User: What surface does this minibinder cover? Its target is an exosome protein from the TACK group of archaea, possibly just one domain of it.

Target: MMKMEISFIVHATEDYDKILNALKNTLGVETRRFSRRDLSGHYGNPLIYCKINLDSRESNTVLTRIRDRLDPIDLQFLKQSIDEYYDRNSLYIRLDKQYLCKGQVKFVITDPIKIVVRNIKLDRLMKILFE

Starting binder: NEEEEEEAIEERFDLSRLSREIERSIRAAPPGSEAGRAYSSLYEFLQEVLSSADQFSAEVLLELLDDIEDTFSALRRRYDLQ

Advisor: It covers mostly β-strands and neighbouring loops. The binder's second helix lies over the target's Ile9, His11 and Leu47, while its third reaches the target's Tyr49, Lys51, Arg94, Ile109 and Thr110. All structures and binding outcomes here are computed, not measured in a lab.

User: Each trial changes the best binder so far, the working design. Give me a call on serine 41 to glutamine with serine 52 to alanine: keep, cut, or indifferent?

Advisor: Keep; predicted binding improves. Both sit in the second helix. Ser41 has no steady contact, whereas the longer glutamine hydrogen-bonds to target Thr110. Position 52 only grazes the target, at Gly41 before and Ser40 after, and binder Glu48 now rests against target Gly41. The new bond may help, as may alanine's preference for helices, but their effects aren't separated. Both enter the working design.

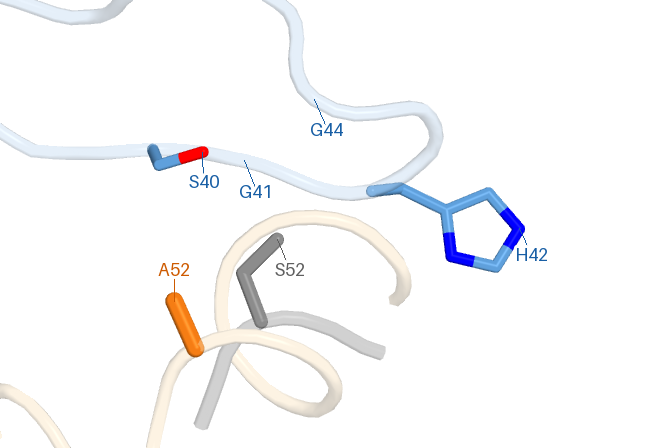
Serine 52 to alanine near target Ser40, Gly41 and His42, with the old side chain gray, the new one orange and target residues blue. Here and below, any dashes link polar atoms that lie close in one sampled model; a bond that most other predictions lack is treated as absent in the text.

User: Sort phenylalanine 45 to leucine: stronger binder, weaker binder, or no change?

Advisor: No real change is predicted. This second-helix ring packs against target Ile9 and His11. Leucine reaches only Ile9, and binder Glu48 loses touch with target Gly41. Hydrophobic contact with Ile9 may be enough here. Phe45 stays.

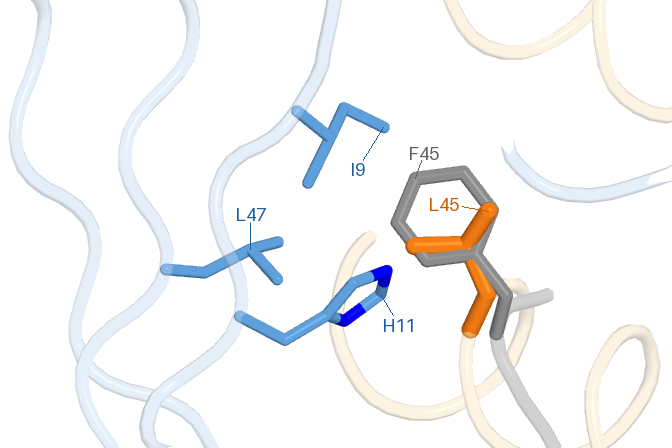
Phenylalanine 45 to leucine beside target Ile9, His11 and Leu47.

User: What are glutamate 48 to tryptophan and glutamate 63 to valine likely to do together?

Advisor: Likely diminish binding, with no reliable pose predicted. Glu48, in the second helix, lies against target Gly41, His42 and Leu47, where tryptophan may be too bulky. Glu63, in the third, hydrogen-bonds to target Tyr49 and forms a salt bridge with target Lys51; valine can do neither. Either change could be responsible, and both are dropped.

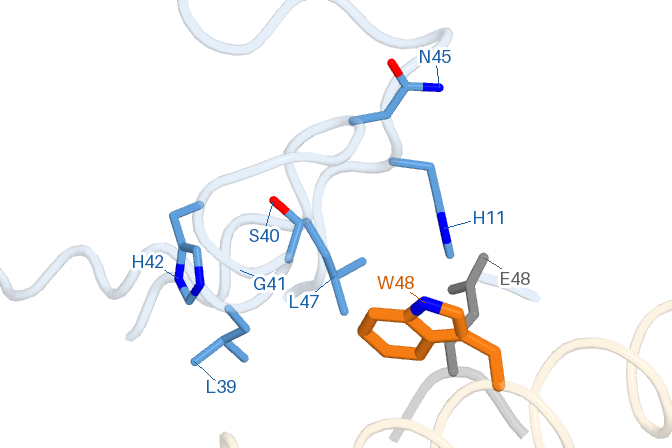
Glutamate 48 to tryptophan near target Gly41, His42 and Leu47.

User: Keep or cut glutamine 47 to glutamate with glutamate 63 to aspartate?

Advisor: Indifferent; modelled binding is flat. Gln47, in the second helix, packs against target His42, which glutamate only brushes. Asp63 is shorter than glutamate but retains the bonds to target Tyr49 and Lys51. Neither change is carried forward.

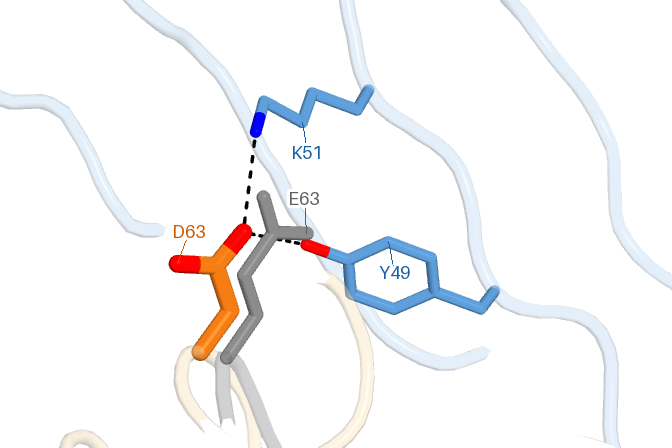
Glutamate 63 to aspartate beside target Tyr49 and Lys51.

User: Which bin for glutamate 63 to aspartate alone?

Advisor: No change in predicted binding. This time aspartate holds the salt bridge to target Lys51 without the hydrogen bond to target Tyr49, suggesting that the charge matters more than that bond. Glu63 stays.

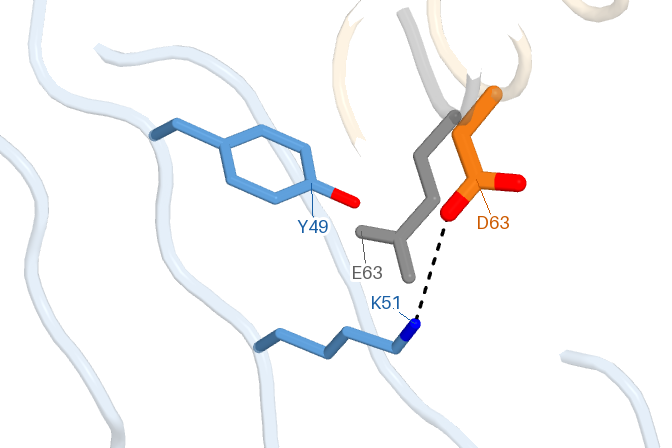
Glutamate 63 to aspartate on its own, with target Tyr49 and Lys51.

User: What's phenylalanine 45 to tyrosine, plus arginine 78 to isoleucine, likely to do?

Advisor: Likely weaken binding; the predicted placement becomes uncertain. Tyrosine adds a hydroxyl to the ring lying on target Ile9 and His11, and burying that group unpaired could be costly. Arg78, in the third helix, packs against target Ile109, which the shorter, branched isoleucine may struggle to reach. The cause isn't isolated, and neither is kept.

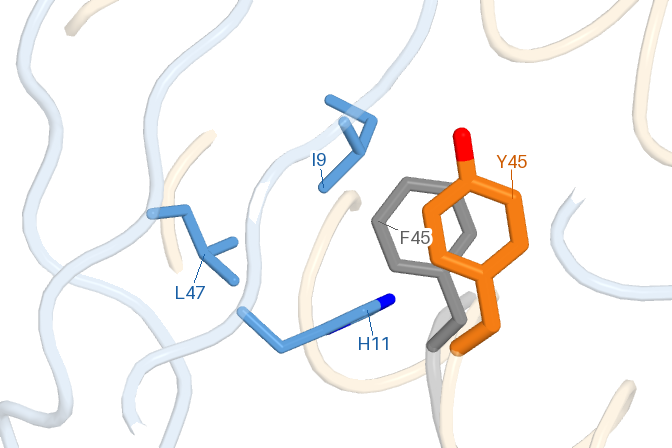
Phenylalanine 45 to tyrosine beside target Ile9, His11 and Leu47.

User: Your call on serine 51 to tyrosine with glutamate 63 to arginine?

Advisor: Cut; computed binding worsens, and no dependable pose emerges. Ser51, in the second helix, nestles against target His42 and hydrogen-bonds to its backbone, a close fit that tyrosine could disrupt. Arginine at 63 puts a positive charge where glutamate pairs with target Lys51. Crowding and repulsion are both plausible.

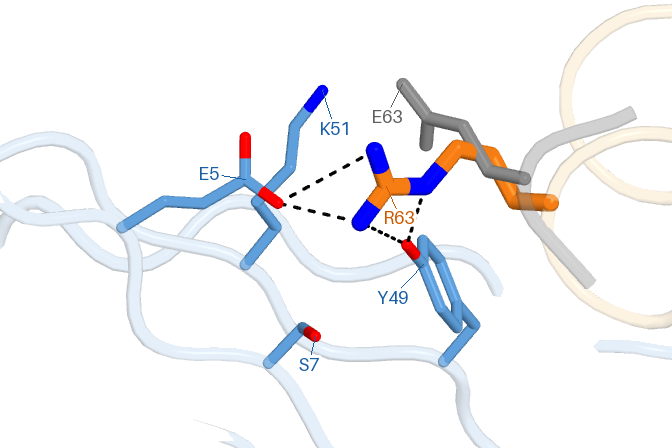
Glutamate 63 to arginine near target Glu5, Tyr49 and Lys51.

User: Stronger, weaker or unchanged with glutamate 48 to glycine and leucine 75 to alanine?

Advisor: A weaker binder is predicted, in a shifted pose. Glycine gives up Glu48's packing and merely skims target Leu39, Ser40 and Gly41. Leu75, in the third helix, covers target Ile109 and Thr110, while alanine hardly reaches Ile109. Binder Phe45 loses target His11, and binder Ser51 loses target His42. New contacts from binder Ala38, Gln41 and Tyr43 apparently don't compensate. Either truncation could loosen the fit, and both are discarded.

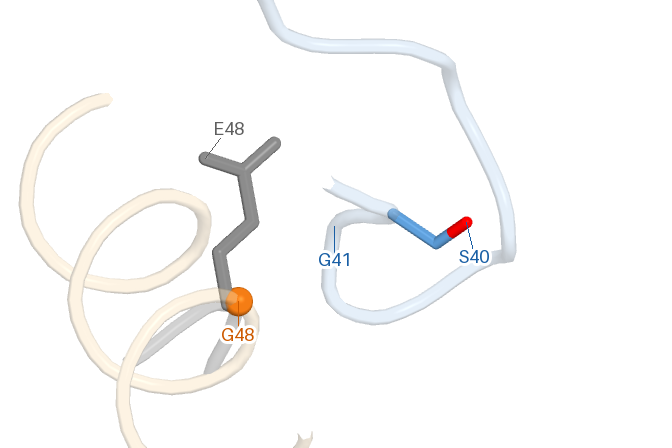
Glutamate 48 to glycine near target Ser40 and Gly41, with the old binder laid onto the new pose.

User: What should I expect from glutamate 44 to aspartate with aspartate 67 to lysine?

Advisor: A large drop in predicted binding, with no trustworthy pose. Glu44, in the second helix, only grazes target Tyr43, and aspartate preserves its charge. Asp67, in the third, forms a salt bridge with target Arg94, which lysine would repel. That reversal is the likelier cause, though it isn't tried alone. Both are dropped.

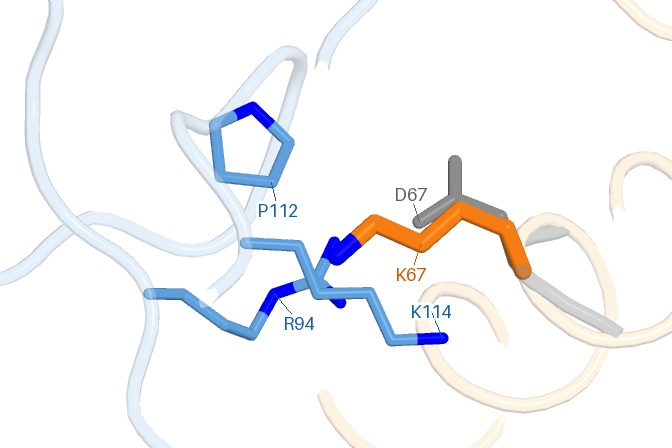
Aspartate 67 to lysine near target Arg94 and Lys114, with the variant laid onto the earlier design's pose.

User: Is arginine 78 to lysine one to keep?

Advisor: Indifferent; predicted binding holds level. Lysine packs against target Ile109 as arginine does, probably because both have long hydrocarbon stems. Binder Glu48 loses its contact with target Gly41 at no apparent cost. Arg78 stays.

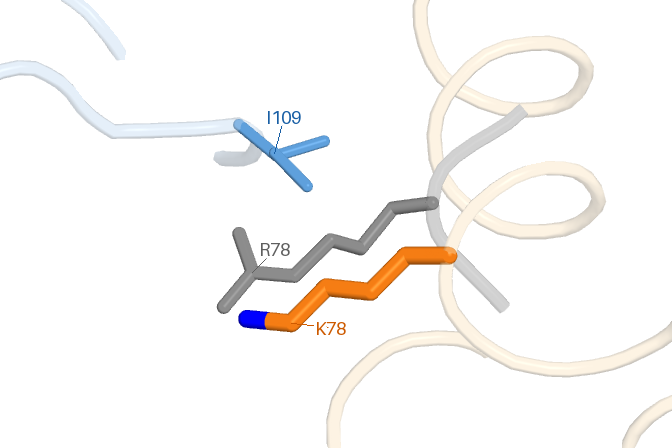
Arginine 78 to lysine beside target Ile109.

User: Where would you sort aspartate 66 to glutamate?

Advisor: Under no predicted change. Neither side chain makes a steady target contact from this third-helix position, so the extra length seems to offer nothing. Asp66 stays.

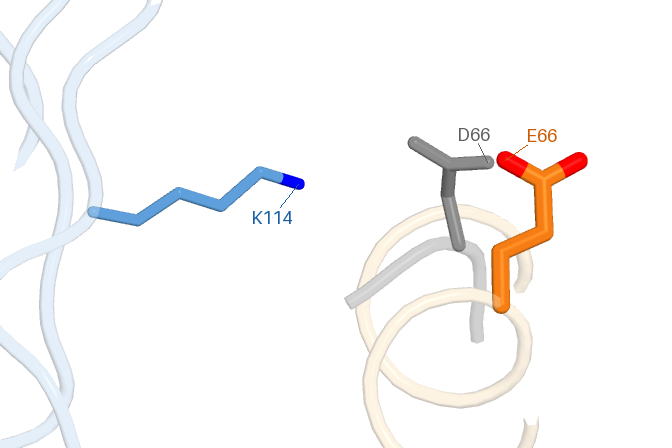
Aspartate 66 to glutamate, shown with target Lys114.

User: What's valine 60 to leucine likely to do to binding?

Advisor: Likely enhance it, by the prediction. Val60, in the third helix, falls just short of packing with target Arg37 and Tyr49. Leucine reaches farther and settles against Tyr49, plausibly burying more of its ring. The gain comes even though binder Glu48 slips off target Gly41. Leu60 joins the working design.

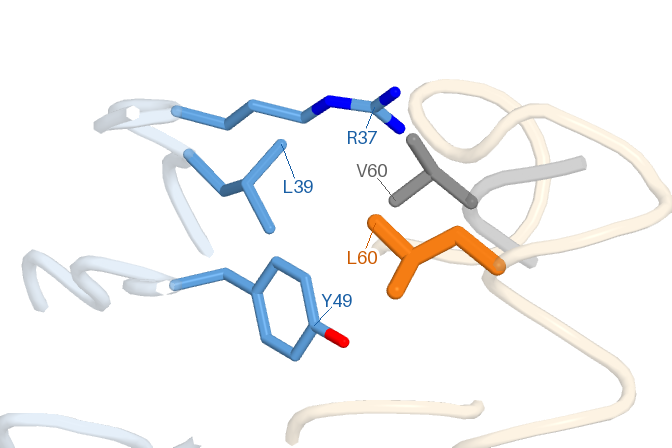
Valine 60 to leucine near target Arg37, Leu39 and Tyr49.

User: Keep or cut glutamate 63 to glutamine with arginine 78 to leucine?

Advisor: Cut; modelled binding worsens sharply, and the pose is unreliable. Glutamine would ease Glu63's closeness to the like-charged target Glu5 and could still hydrogen-bond to target Tyr49, but it forfeits the salt bridge with target Lys51. Leucine replaces the long, charged side chain lying on target Ile109. Earlier pairs that remove the native charge at either position also fare worse, but none isolates that loss.

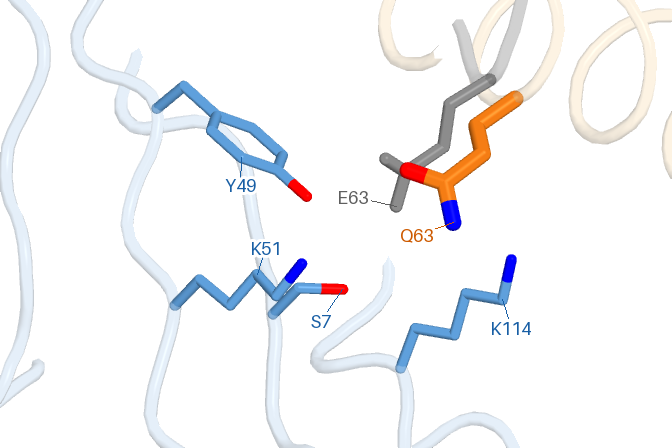
Glutamate 63 to glutamine near target Tyr49, Lys51 and Lys114.

User: Which bin does alanine 74 to leucine go in?

Advisor: Stronger binder, as predicted. From the third helix, alanine scarcely reaches target Ile109. Leucine packs against both Ile109 and target Arg94, probably filling spare room with a side chain suited to their hydrocarbon parts. Leu74 is carried forward.

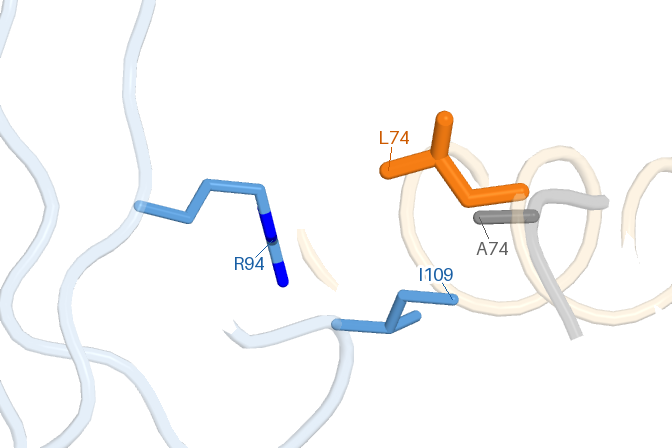
Alanine 74 to leucine beside target Arg94 and Ile109.

User: What's the likely effect of glutamate 48 to aspartate with phenylalanine 56 to methionine?

Advisor: Better predicted binding. In the working design, Glu48 packs only against target Leu47. Aspartate keeps that contact, adds packing with target Gly41 and Asn45, and hydrogen-bonds to Asn45 and the backbone of target His42. In the binder's loop, Phe56 rests on target Leu39, while methionine just brushes Leu39 and target Arg37. Elsewhere, binder Gln47 meets target His42, binder Asp67 packs against target Lys114, and binder Arg77 forms a salt bridge with target Glu84. The shorter acid's fit is an appealing explanation, but the changes aren't separated. Both are kept.

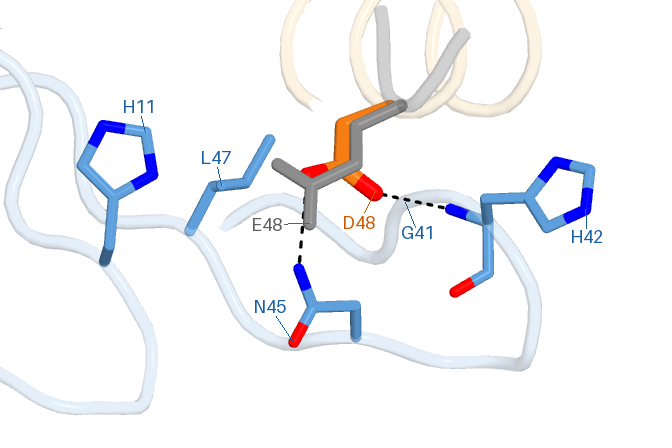
Aspartate replacing glutamate 48 among target Gly41, His42, Asn45 and Leu47.

User: Give me a call on aspartate 70 to glutamate.

Advisor: Indifferent; computed binding is flat. Asp70, in the third helix, has no steady contact, while glutamate forms salt bridges with target Arg94 and Lys114. Meanwhile, binder Asp48 loses packing with target Asn45, as does binder Thr71 with target Ile109. Those losses may offset the bridges, or binder Asp67 may already satisfy these charges. Asp70 stays.

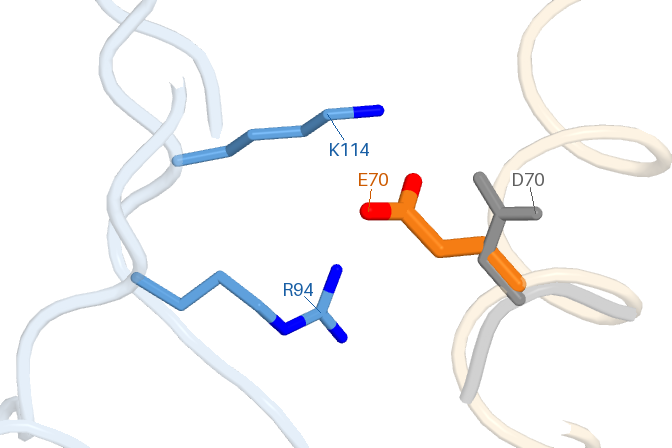
Aspartate 70 to glutamate near target Arg94 and Lys114.

User: Which design comes out best, and what does this target want?

Advisor: The best carries Gln41, Asp48, Ala52, Met56, Leu60 and Leu74. Its predicted binding is far better than the starting binder's, and its interface is modelled with confidence.

Final binder: NEEEEEEAIEERFDLSRLSREIERSIRAAPPGSEAGRAYSQLYEFLQDVLSAADQMSAELLLELLDDIEDTFSLLRRRYDLQ

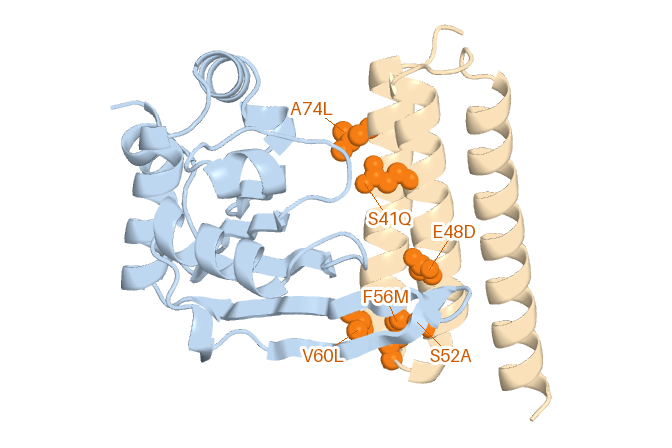
The final complex, with the target pale blue, the binder pale orange and side chains that differ from the start as orange spheres.

The predictions favor hydrophobic packing around well-placed acids. The clearest gains come from leucine at binder position 60, against target Tyr49, and at 74, against target Arg94 and Ile109. Binder Thr71, Leu75 and a long arginine or lysine at 78 also cover target Ile109, while phenylalanine or leucine at 45 covers target Ile9.

They also favor an acid at binder position 63 facing target Lys51, and aspartate at 67 facing target Arg94 and Lys114. Along the target stretch from Gly41 to Asn45, the best design uses small polar side chains, Asp48 and Ser51, that can hydrogen-bond at close range.

Changes to avoid, on the evidence of paired trials only, are removing or reversing the charges at binder positions 63 and 67, placing large rings at 48 or 51, stripping down 48 and 75, and using tyrosine at 45 or a shorter hydrophobic residue at 78. Lengthening the acids at 66 or 70 brings no predicted gain, even where new salt bridges form.